Interviewer: The target is a DddA-like double-stranded DNA deaminase toxin from Saccharothrix: MASVREVARQVQQARDKTGECAAAVRQAGELAHDALEVLHGACQGAVALEDQAAQVVQQWTGVVDGVEALARRLADLDARLQGLLDRLLGDGGASRPTSSPSRSATPASDTPGAERVAWQRRDLPDYITSGRYEDEAGQPVLVQSGKGPESPQIARYLFEAGILPRPGMPFVAMHVEPKVAWRMRTSGRARVELVINNKVCQGDLSCRKLVEDILHEGQTLVVHDPTEDRPLVFEGRSPR

The starting nanobody, numbered sequentially, is: EVQLVESGGGLVQAGGSLRLSCVASGITIDDDTLAWYRQPPGNERDWVATILDDFLFYADSVKGRFTVSRDNAKNTLYLQMNSLEPEDTATYYCWDEDNGIWGQGTLVTVSS

Backbone model:
């Protein structure tokens, strides 16, 4: 049986994650809005494709509206979680538990190649979540969010491993980090340094568990996101 | 207007077969993740089958009896239901996950 103090700590942890998710959703909304603006401008010049262009613009407008609706639901969830926390702590004994993500203890700025990581981050496209890593020959590989060849394989794996209760294409199967982890799993690559232009989702039900379940034991994915100098380290858990 | 419309439901004897259709309009369903759900009288919607890329998935209760398929030329999702049992009685819905759209449903009644 969990104590009131323990429950309040978990609730605050959930609030922290909700706030991080809301920030990511706002950034995704800005990118979706920017993409719609570019598409609208390009389609104004394509008179011969007028009906098809209108349909694509309408579908993108729906994406923007969906992101805004999600942002509103996250704000409502945060308010409800705060209300729950207030009831648990009743007498104004506010607890402020901190949840620490699984970040490297060593800032990337203190490691070899730190300047290179910063430089690679600046070169990433800013209109969509993107990542870059080097293949075994040292050549840069760009990976972008969205449905790709890895996504159906990840989705099948998640269902067959019991992580998803129903088959489907969850957004996490379209994220950069799981797609890179899947490439490592299939190729046997032991270590990848990935630079991304967006914050990695963290917590108990996040990309972190998924990435570590995709990677085999002995595989390491190191992710450098723009929010902190210390990279996030994923260690594989799946038996070979 | 974007919509999914199911058809092919009806009354059938136990052991019989039906084929349900779900026709999409206003969108194309190529490459979409598509599913069939069913809602038995007085119960919540239950998952039946999913087509995800080239992968087909079935609930244990229908595996071996039901087949999901897609015809991109007709923009239509199908559910072939064989060896029907009274427990298969439900309203069947199609679901397009990529677009977040439910169909209106088609009733299947399996009599003993």
């Amino acid at each position: 049986m969990a104590s009131v103090r323990e429950v309040a700590r978990q609730v605050q942890q959930a609030r922290d994650k909700t706030g991080e998710c809301a920030a990511a959703v706002r950034q995704a909304g800005e990118l979706a809005h920017d993409a719609l603006e570019v598409l609208h401008g390009a389609c104004q010049g394509a008179v011969a494709l007028e009906d098809q262009a209108a349909q694509v613009v309408q579908q993108w407008t729906g994406v923007v509206d969906g992101v805004e609706a999600l942002a509103r639901r996250l704000a409502d969830l945060d308010a409800r979680l705060q209300g729950l926390l207030d009831r648990l702590l009743g007498d104004g004994g506010a607890s402020r538990p901190t949840s620490s993500p699984s970040r490297s203890a060593t800032p990337a700025s203190d490691t070899p190649g730190a300047e290179r990581v910063a430089w690679q981050r600046r070169d990433l496209p800013d209109y969509i979540t993107s990542g870059r890593y080097e293949d075994e020959a040292g050549q840069p590989v760009l990976v972008q969010s969205g449905k790709g060849p890895e996504s159906p394989q990840i989705a099948r794996y998640l269902f067959e491993a019991g992580i998803l209760p129903r088959p489907g294409m969850p957004f996490v199967a379209m994220h950069v980090e799981p797609k890179v982890a899947w490439r490592m799993r299939t190729s046997g690559r032991a270590r990848v340094e990935l630079v991304i232009n967006n914050k990695v989702c963290q917590g108990d039900l996040s990309c972190r568990k998924l990435v570590e379940d995709i990677l085999h034991e002995g595989q390491t994915l190191v992710v450098h996101d723009p929010t902190e100098d210390r990279p996030l380290v994923f260690e594989g858990r799946s038996p070979r | 207007e974007v919509q999914l419309v199911e058809s092919g439901g009806g009354l059938v004897q136990a052991g019989g077969s039906l084929r349900l259709s779900c026709v999409a309009s206003g969108i194309t369903i190529d490459d979409d993740t598509l599913a069939w759900y069913r809602q038995p009288p007085g119960n919540e919607r239950d998952w039946v089958a999913t087509i995800l890329d080239d992968f087909l998935f079935y609930a244990d209760s229908v595996k071996g009896r039901f087949t999901v398929s897609r015809d991109n030329a007709k923009n239509t999702l199908y559910l072939q239901m064989n060896s029907l049992e009274p427990e298969d009685t439900a309203t069947y819905y199609c679901w397009d996950e990529d677009n977040g759209i439910w169909g209106q449903g088609t009733l299947v009644t399996v009599s003993s």

Designer: The structures and outcomes discussed here come from a structural model, so they are plausible predictions that remain untested.

Interviewer: What does G26D+L52T+E97K do to the nanobody?

Designer: Predicted binding is sharply reduced, with no reliable pose. In the parent, the best design so far, L52 in CDR2 rests against target P152, A155, G168 and M169, while E97 in CDR3 hydrogen-bonds to the M169 backbone. Threonine shrinks the first contact and lysine reverses the charge at the second, so either could be responsible. Binder G26 has no lasting contact.

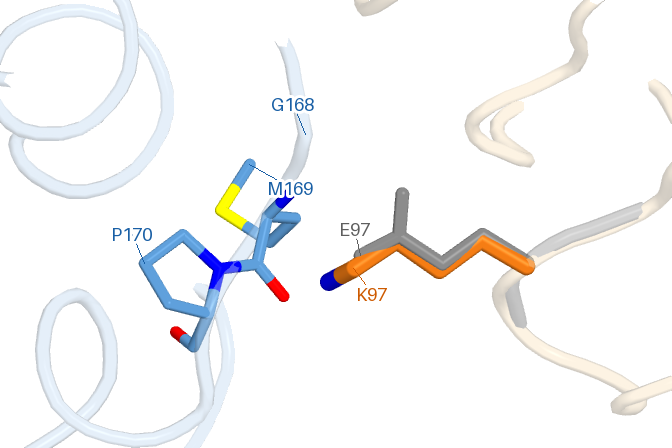
E97K on the parent's pose near target G168, M169 and P170, with the old side chain gray, the new one orange and target residues blue. Each close-up shows one of several predicted models, with close polar atoms joined by dashes; the text goes by what most predictions agree on, which may be fewer bonds.

Interviewer: And T33V+L52T+D98T?

Designer: It underperforms badly in silico and finds no convincing pose. Besides shortening binder L52, it removes the acid that lets D98 form a salt bridge with target K147. T33 in CDR1 only grazes target G168 and M169.

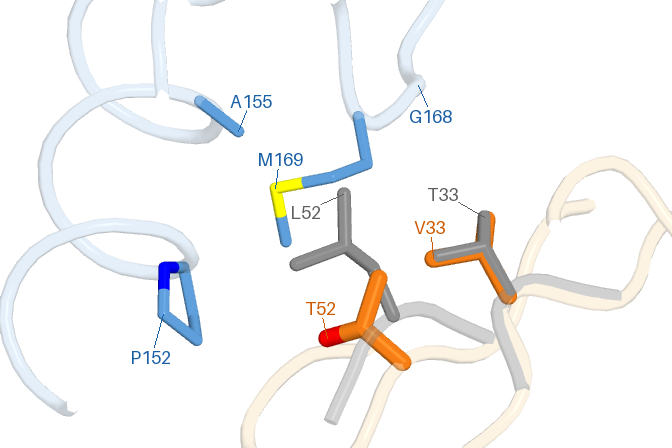
L52T and T33V on the parent's pose, near target P152, A155, G168 and M169.

Interviewer: What about T33N+D53Q+F55K?

Designer: Predicted affinity falls steeply, and the placement becomes uncertain. Binder D53 normally touches target P152, and F55 covers P152, Q153 and R156. Lysine trades a flat ring for a positive charge beside that arginine, a plausible but unisolated cause.

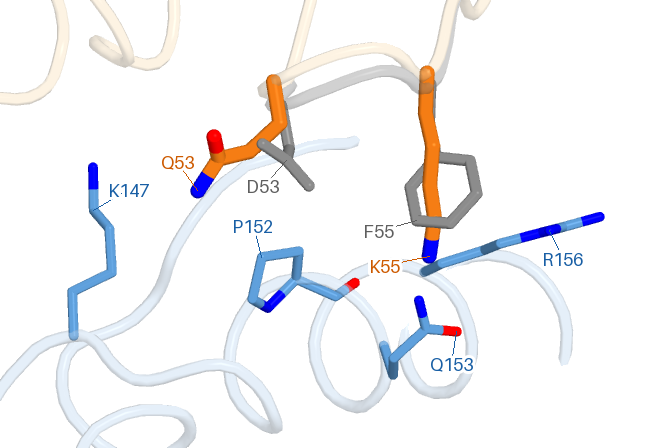
F55K and D53Q on the parent's pose, near target K147, P152, Q153 and R156.

Interviewer: How does G26R+T50S fare?

Designer: The modelled interaction gets weaker. Binder position 26 still has no lasting contact, and S50 meets target P167 as threonine does. However, binder L52 loses target P152 and A155. The missing methyl may help support CDR2, though these contacts don't establish that.

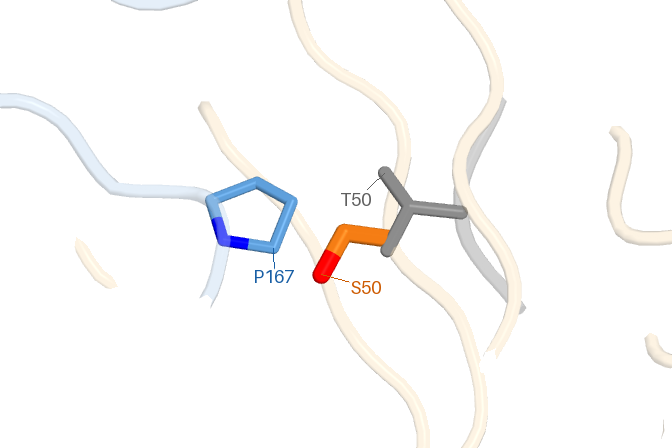
T50S beside target P167.

Interviewer: What happens with T33S+L52S+E97R?

Designer: It is predicted to be strongly deleterious, leaving no trustworthy pose. Serine removes most of binder L52's nonpolar surface, and arginine is a poor substitute for an acid that can accept a hydrogen bond from the target M169 backbone.

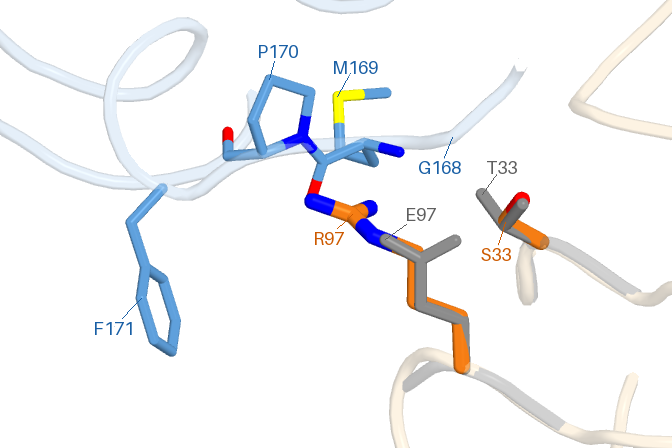
E97R and T33S on the parent's pose, near target G168, M169, P170 and F171.

Interviewer: And N99H+G100F?

Designer: Predicted binding is improved, and this variant becomes the parent. Neither CDR3 position holds a steady contact beforehand. Now F100 lies against target H40, C43, A54 and V57, while H99 just brushes Q58. The pose shifts, with binder W95 gaining target A54 and binder L52 losing M169. Covering a largely nonpolar helical patch with a ring probably explains the gain, although the edits arrive together.

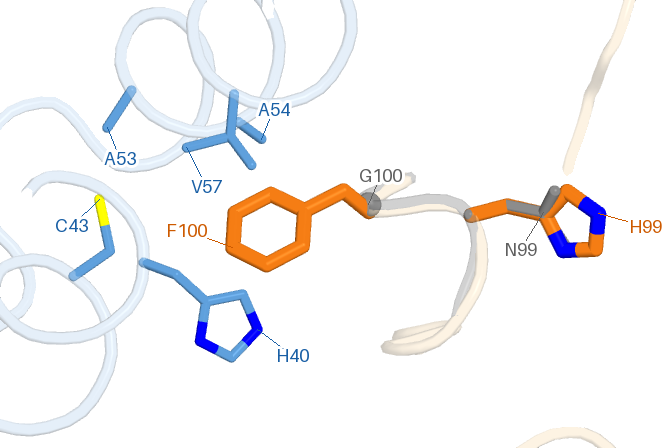
G100F and N99H, with the old binder laid onto the new pose, near target H40, C43, A54 and V57.

Interviewer: What does D53Y+E97I+I101T do to that parent?

Designer: The modelled interaction gets much weaker. Binder E97 hydrogen-bonds to both target Q44 and the M169 backbone, and isoleucine loses both bonds, barely reaching the surface. T101 gives up a faint contact with target Q58, and binder W95 leaves A54. Y53 adds target K147 to its P152 contact, but that does not rescue the variant.

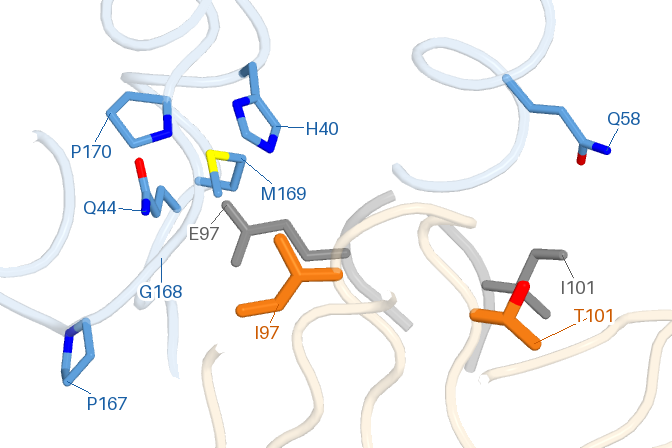
E97I and I101T near target Q44, Q58, G168 and M169.

Interviewer: And E97T+H99N?

Designer: This variant underperforms by a wide margin in silico. Binder T97 keeps only a contact with target G168 and makes neither hydrogen bond. N99 skims target Q58 just as histidine does, so the loss of the acid is the likelier cause.

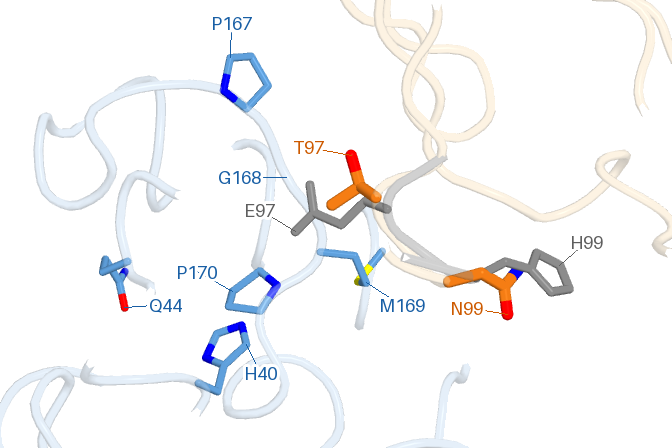
E97T and H99N near target H40, Q44, G168 and M169.

Interviewer: What about F55W+E97D+D98E?

Designer: Predicted affinity rises, and all three edits carry forward into the new parent. The larger W55 ring adds target P152 to the parent's Q153 and R156 contacts. D97 gives up the Q44 bond and some packing but keeps the M169 backbone bond, suggesting that this is the one that matters. The longer E98 retains the K147 salt bridge and now also lies against K147 and M169. Binder F100 gains target Q58 and F171 too. No single edit can take the credit.

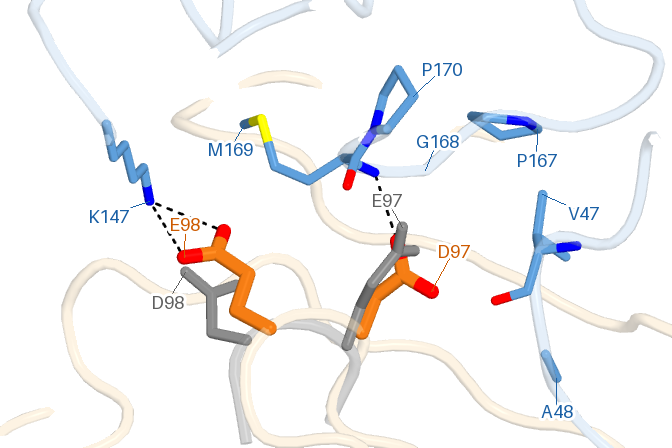
E97D and D98E near target K147, P167, G168 and M169.

Interviewer: How does T33I+F100L compare?

Designer: Predicted binding is greatly reduced. Binder F100 touches target H40, V57, Q58 and F171, whereas leucine holds no steady contact. Binder W95 and W102 also lose target A54 and D51, respectively. I33 adds target M169 to its G168 contact, so I suspect position 100, where being hydrophobic may not suffice without a broad ring.

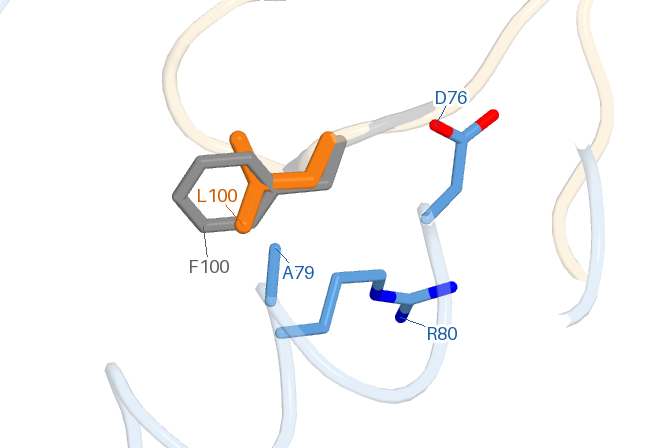
F100L, with the old binder laid onto the new pose, shown with target D76, A79 and R80.

Interviewer: And T33N+W55T?

Designer: The pair is predicted to be highly deleterious, with no dependable pose. Threonine is probably too small to replace binder W55 across target P152, Q153 and R156. Asparagine may also disturb the contact between binder T33 and target G168.

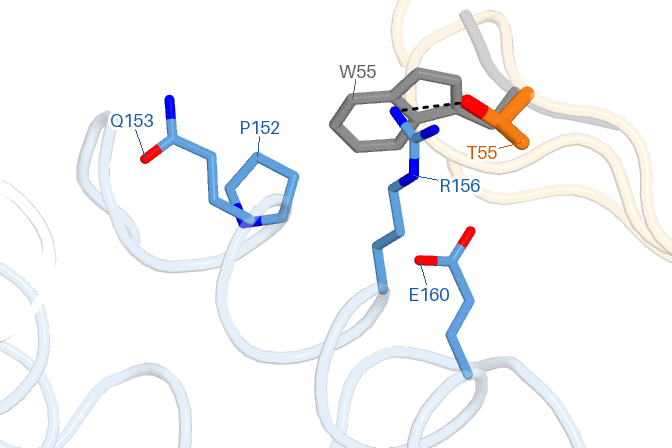
W55T near target P152, Q153, R156 and E160.

Interviewer: What comes of D31Y+L52S+F100N?

Designer: Predicted affinity drops sharply, and the model cannot place the nanobody with confidence. Small polar residues replace both binder L52, now against target P152, A155 and R156, and the F100 ring, likely undermining both patches. Binder D31 bonds to target K147 through its backbone, which tyrosine could in principle preserve.

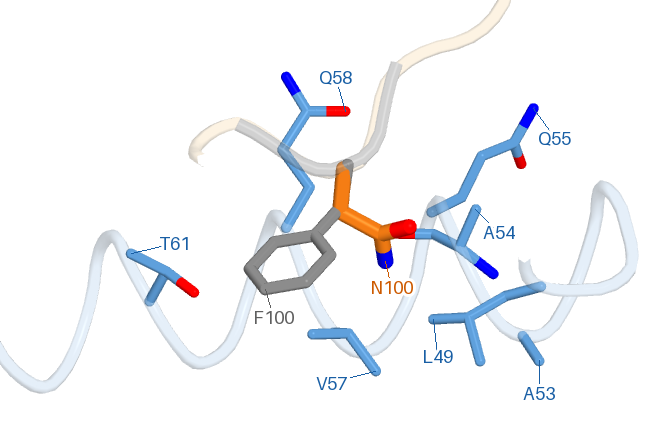
F100N on the parent's pose, near target A54, V57, Q58 and T61.

Interviewer: What about L52W+F57Y?

Designer: It falls far short of the parent in silico, without a credible pose. Tryptophan may be too bulky for the space binder L52 fills. Binder F57 sits against target R156, F159 and P167, where an added hydroxyl might lack room or a partner.

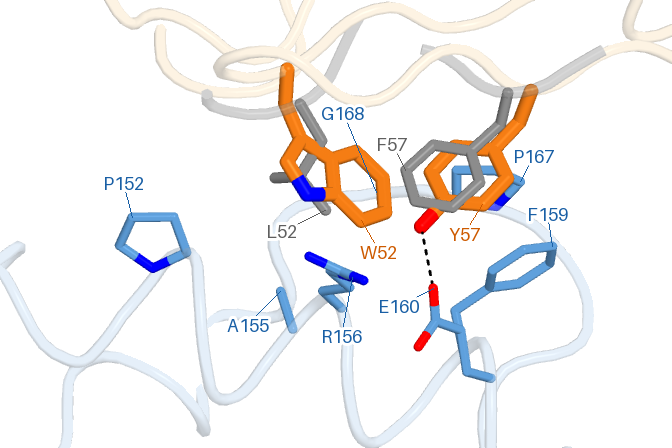
L52W and F57Y near target P152, A155, R156, F159 and P167.

Interviewer: And T33K+F57D+F100R?

Designer: The modelled interaction becomes far weaker, and no pose is convincing. Binder F57 and F100 both lose their rings, and T33 gains a long, charged side chain beside target G168. Burying charges at these contacts would probably be costly.

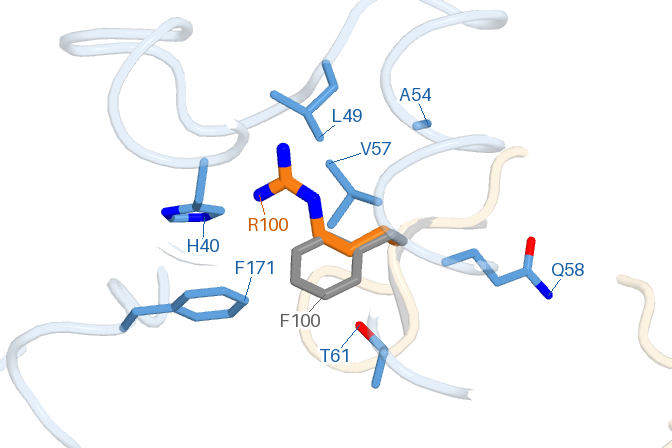
F100R on the parent's pose, near target H40, V57, Q58 and F171.

Interviewer: How does T50I+I101P do?

Designer: Predicted binding is heavily reduced, with no secure placement. Isoleucine may crowd target P167, which binder T50 touches. Binder I101 scarcely meets target Q58, but proline could distort the backbone beside F100. The contacts cannot separate these possibilities.

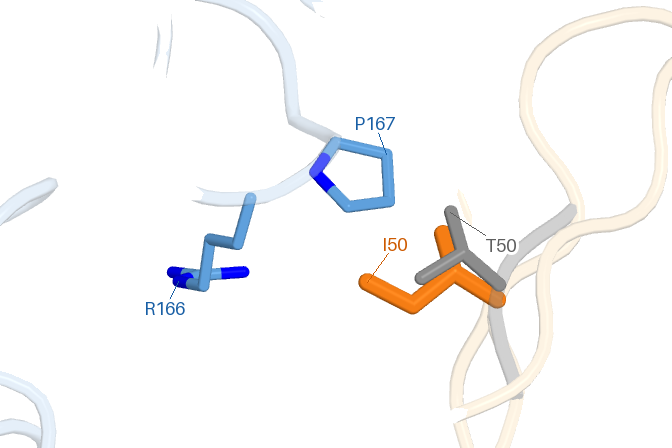
T50I near target R166 and P167.

Interviewer: Which design comes out best overall?

Designer: The one carrying F55W+E97D+D98E+N99H+G100F. It far outperforms the start in silico, although its predicted interface is only moderately confident. Its sequence is: EVQLVESGGGLVQAGGSLRLSCVASGITIDDDTLAWYRQPPGNERDWVATILDDWLFYADSVKGRFTVSRDNAKNTLYLQMNSLEPEDTATYYCWDDEHFIWGQGTLVTVSS

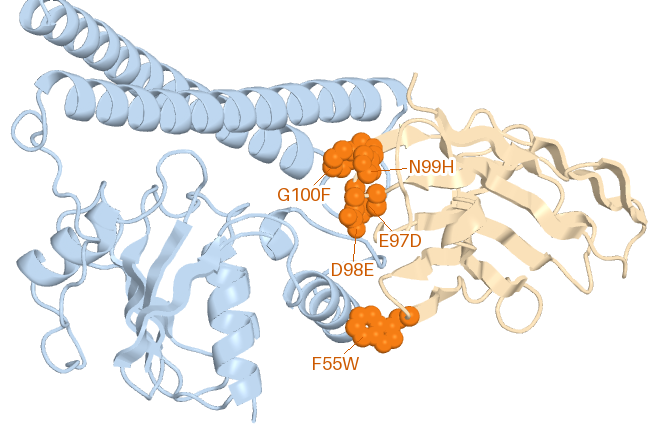
The final complex, with the target pale blue, the binder pale orange and side chains that differ from the start as orange spheres.

Interviewer: So what does this target want from a binder?

Designer: The predictions favor two well-packed patches with acids between them. On one side, binder L52, W55 and F57 cover the target helix from P152 to F159, while W47, T50 and F57 meet P167. That suggests a medium-sized nonpolar residue at 52, aromatic rings at 55 and 57, and threonine at 50. On the other, binder F100 supplies a ring against target H40, V57, Q58 and F171. It is supported by binder W95 and W102 around target A48, D51 and A54, and by a salt bridge from framework R45 to D51. In between, the model prefers acids at binder 97 and 98, for the target M169 backbone and K147.

The predictions argue against removing those acids, replacing the rings with smaller or charged side chains, and shrinking or enlarging binder L52. Every variant altering binder T33 also fares poorly, but always alongside other suspect edits. Since no edit appears alone, these preferences remain inferences.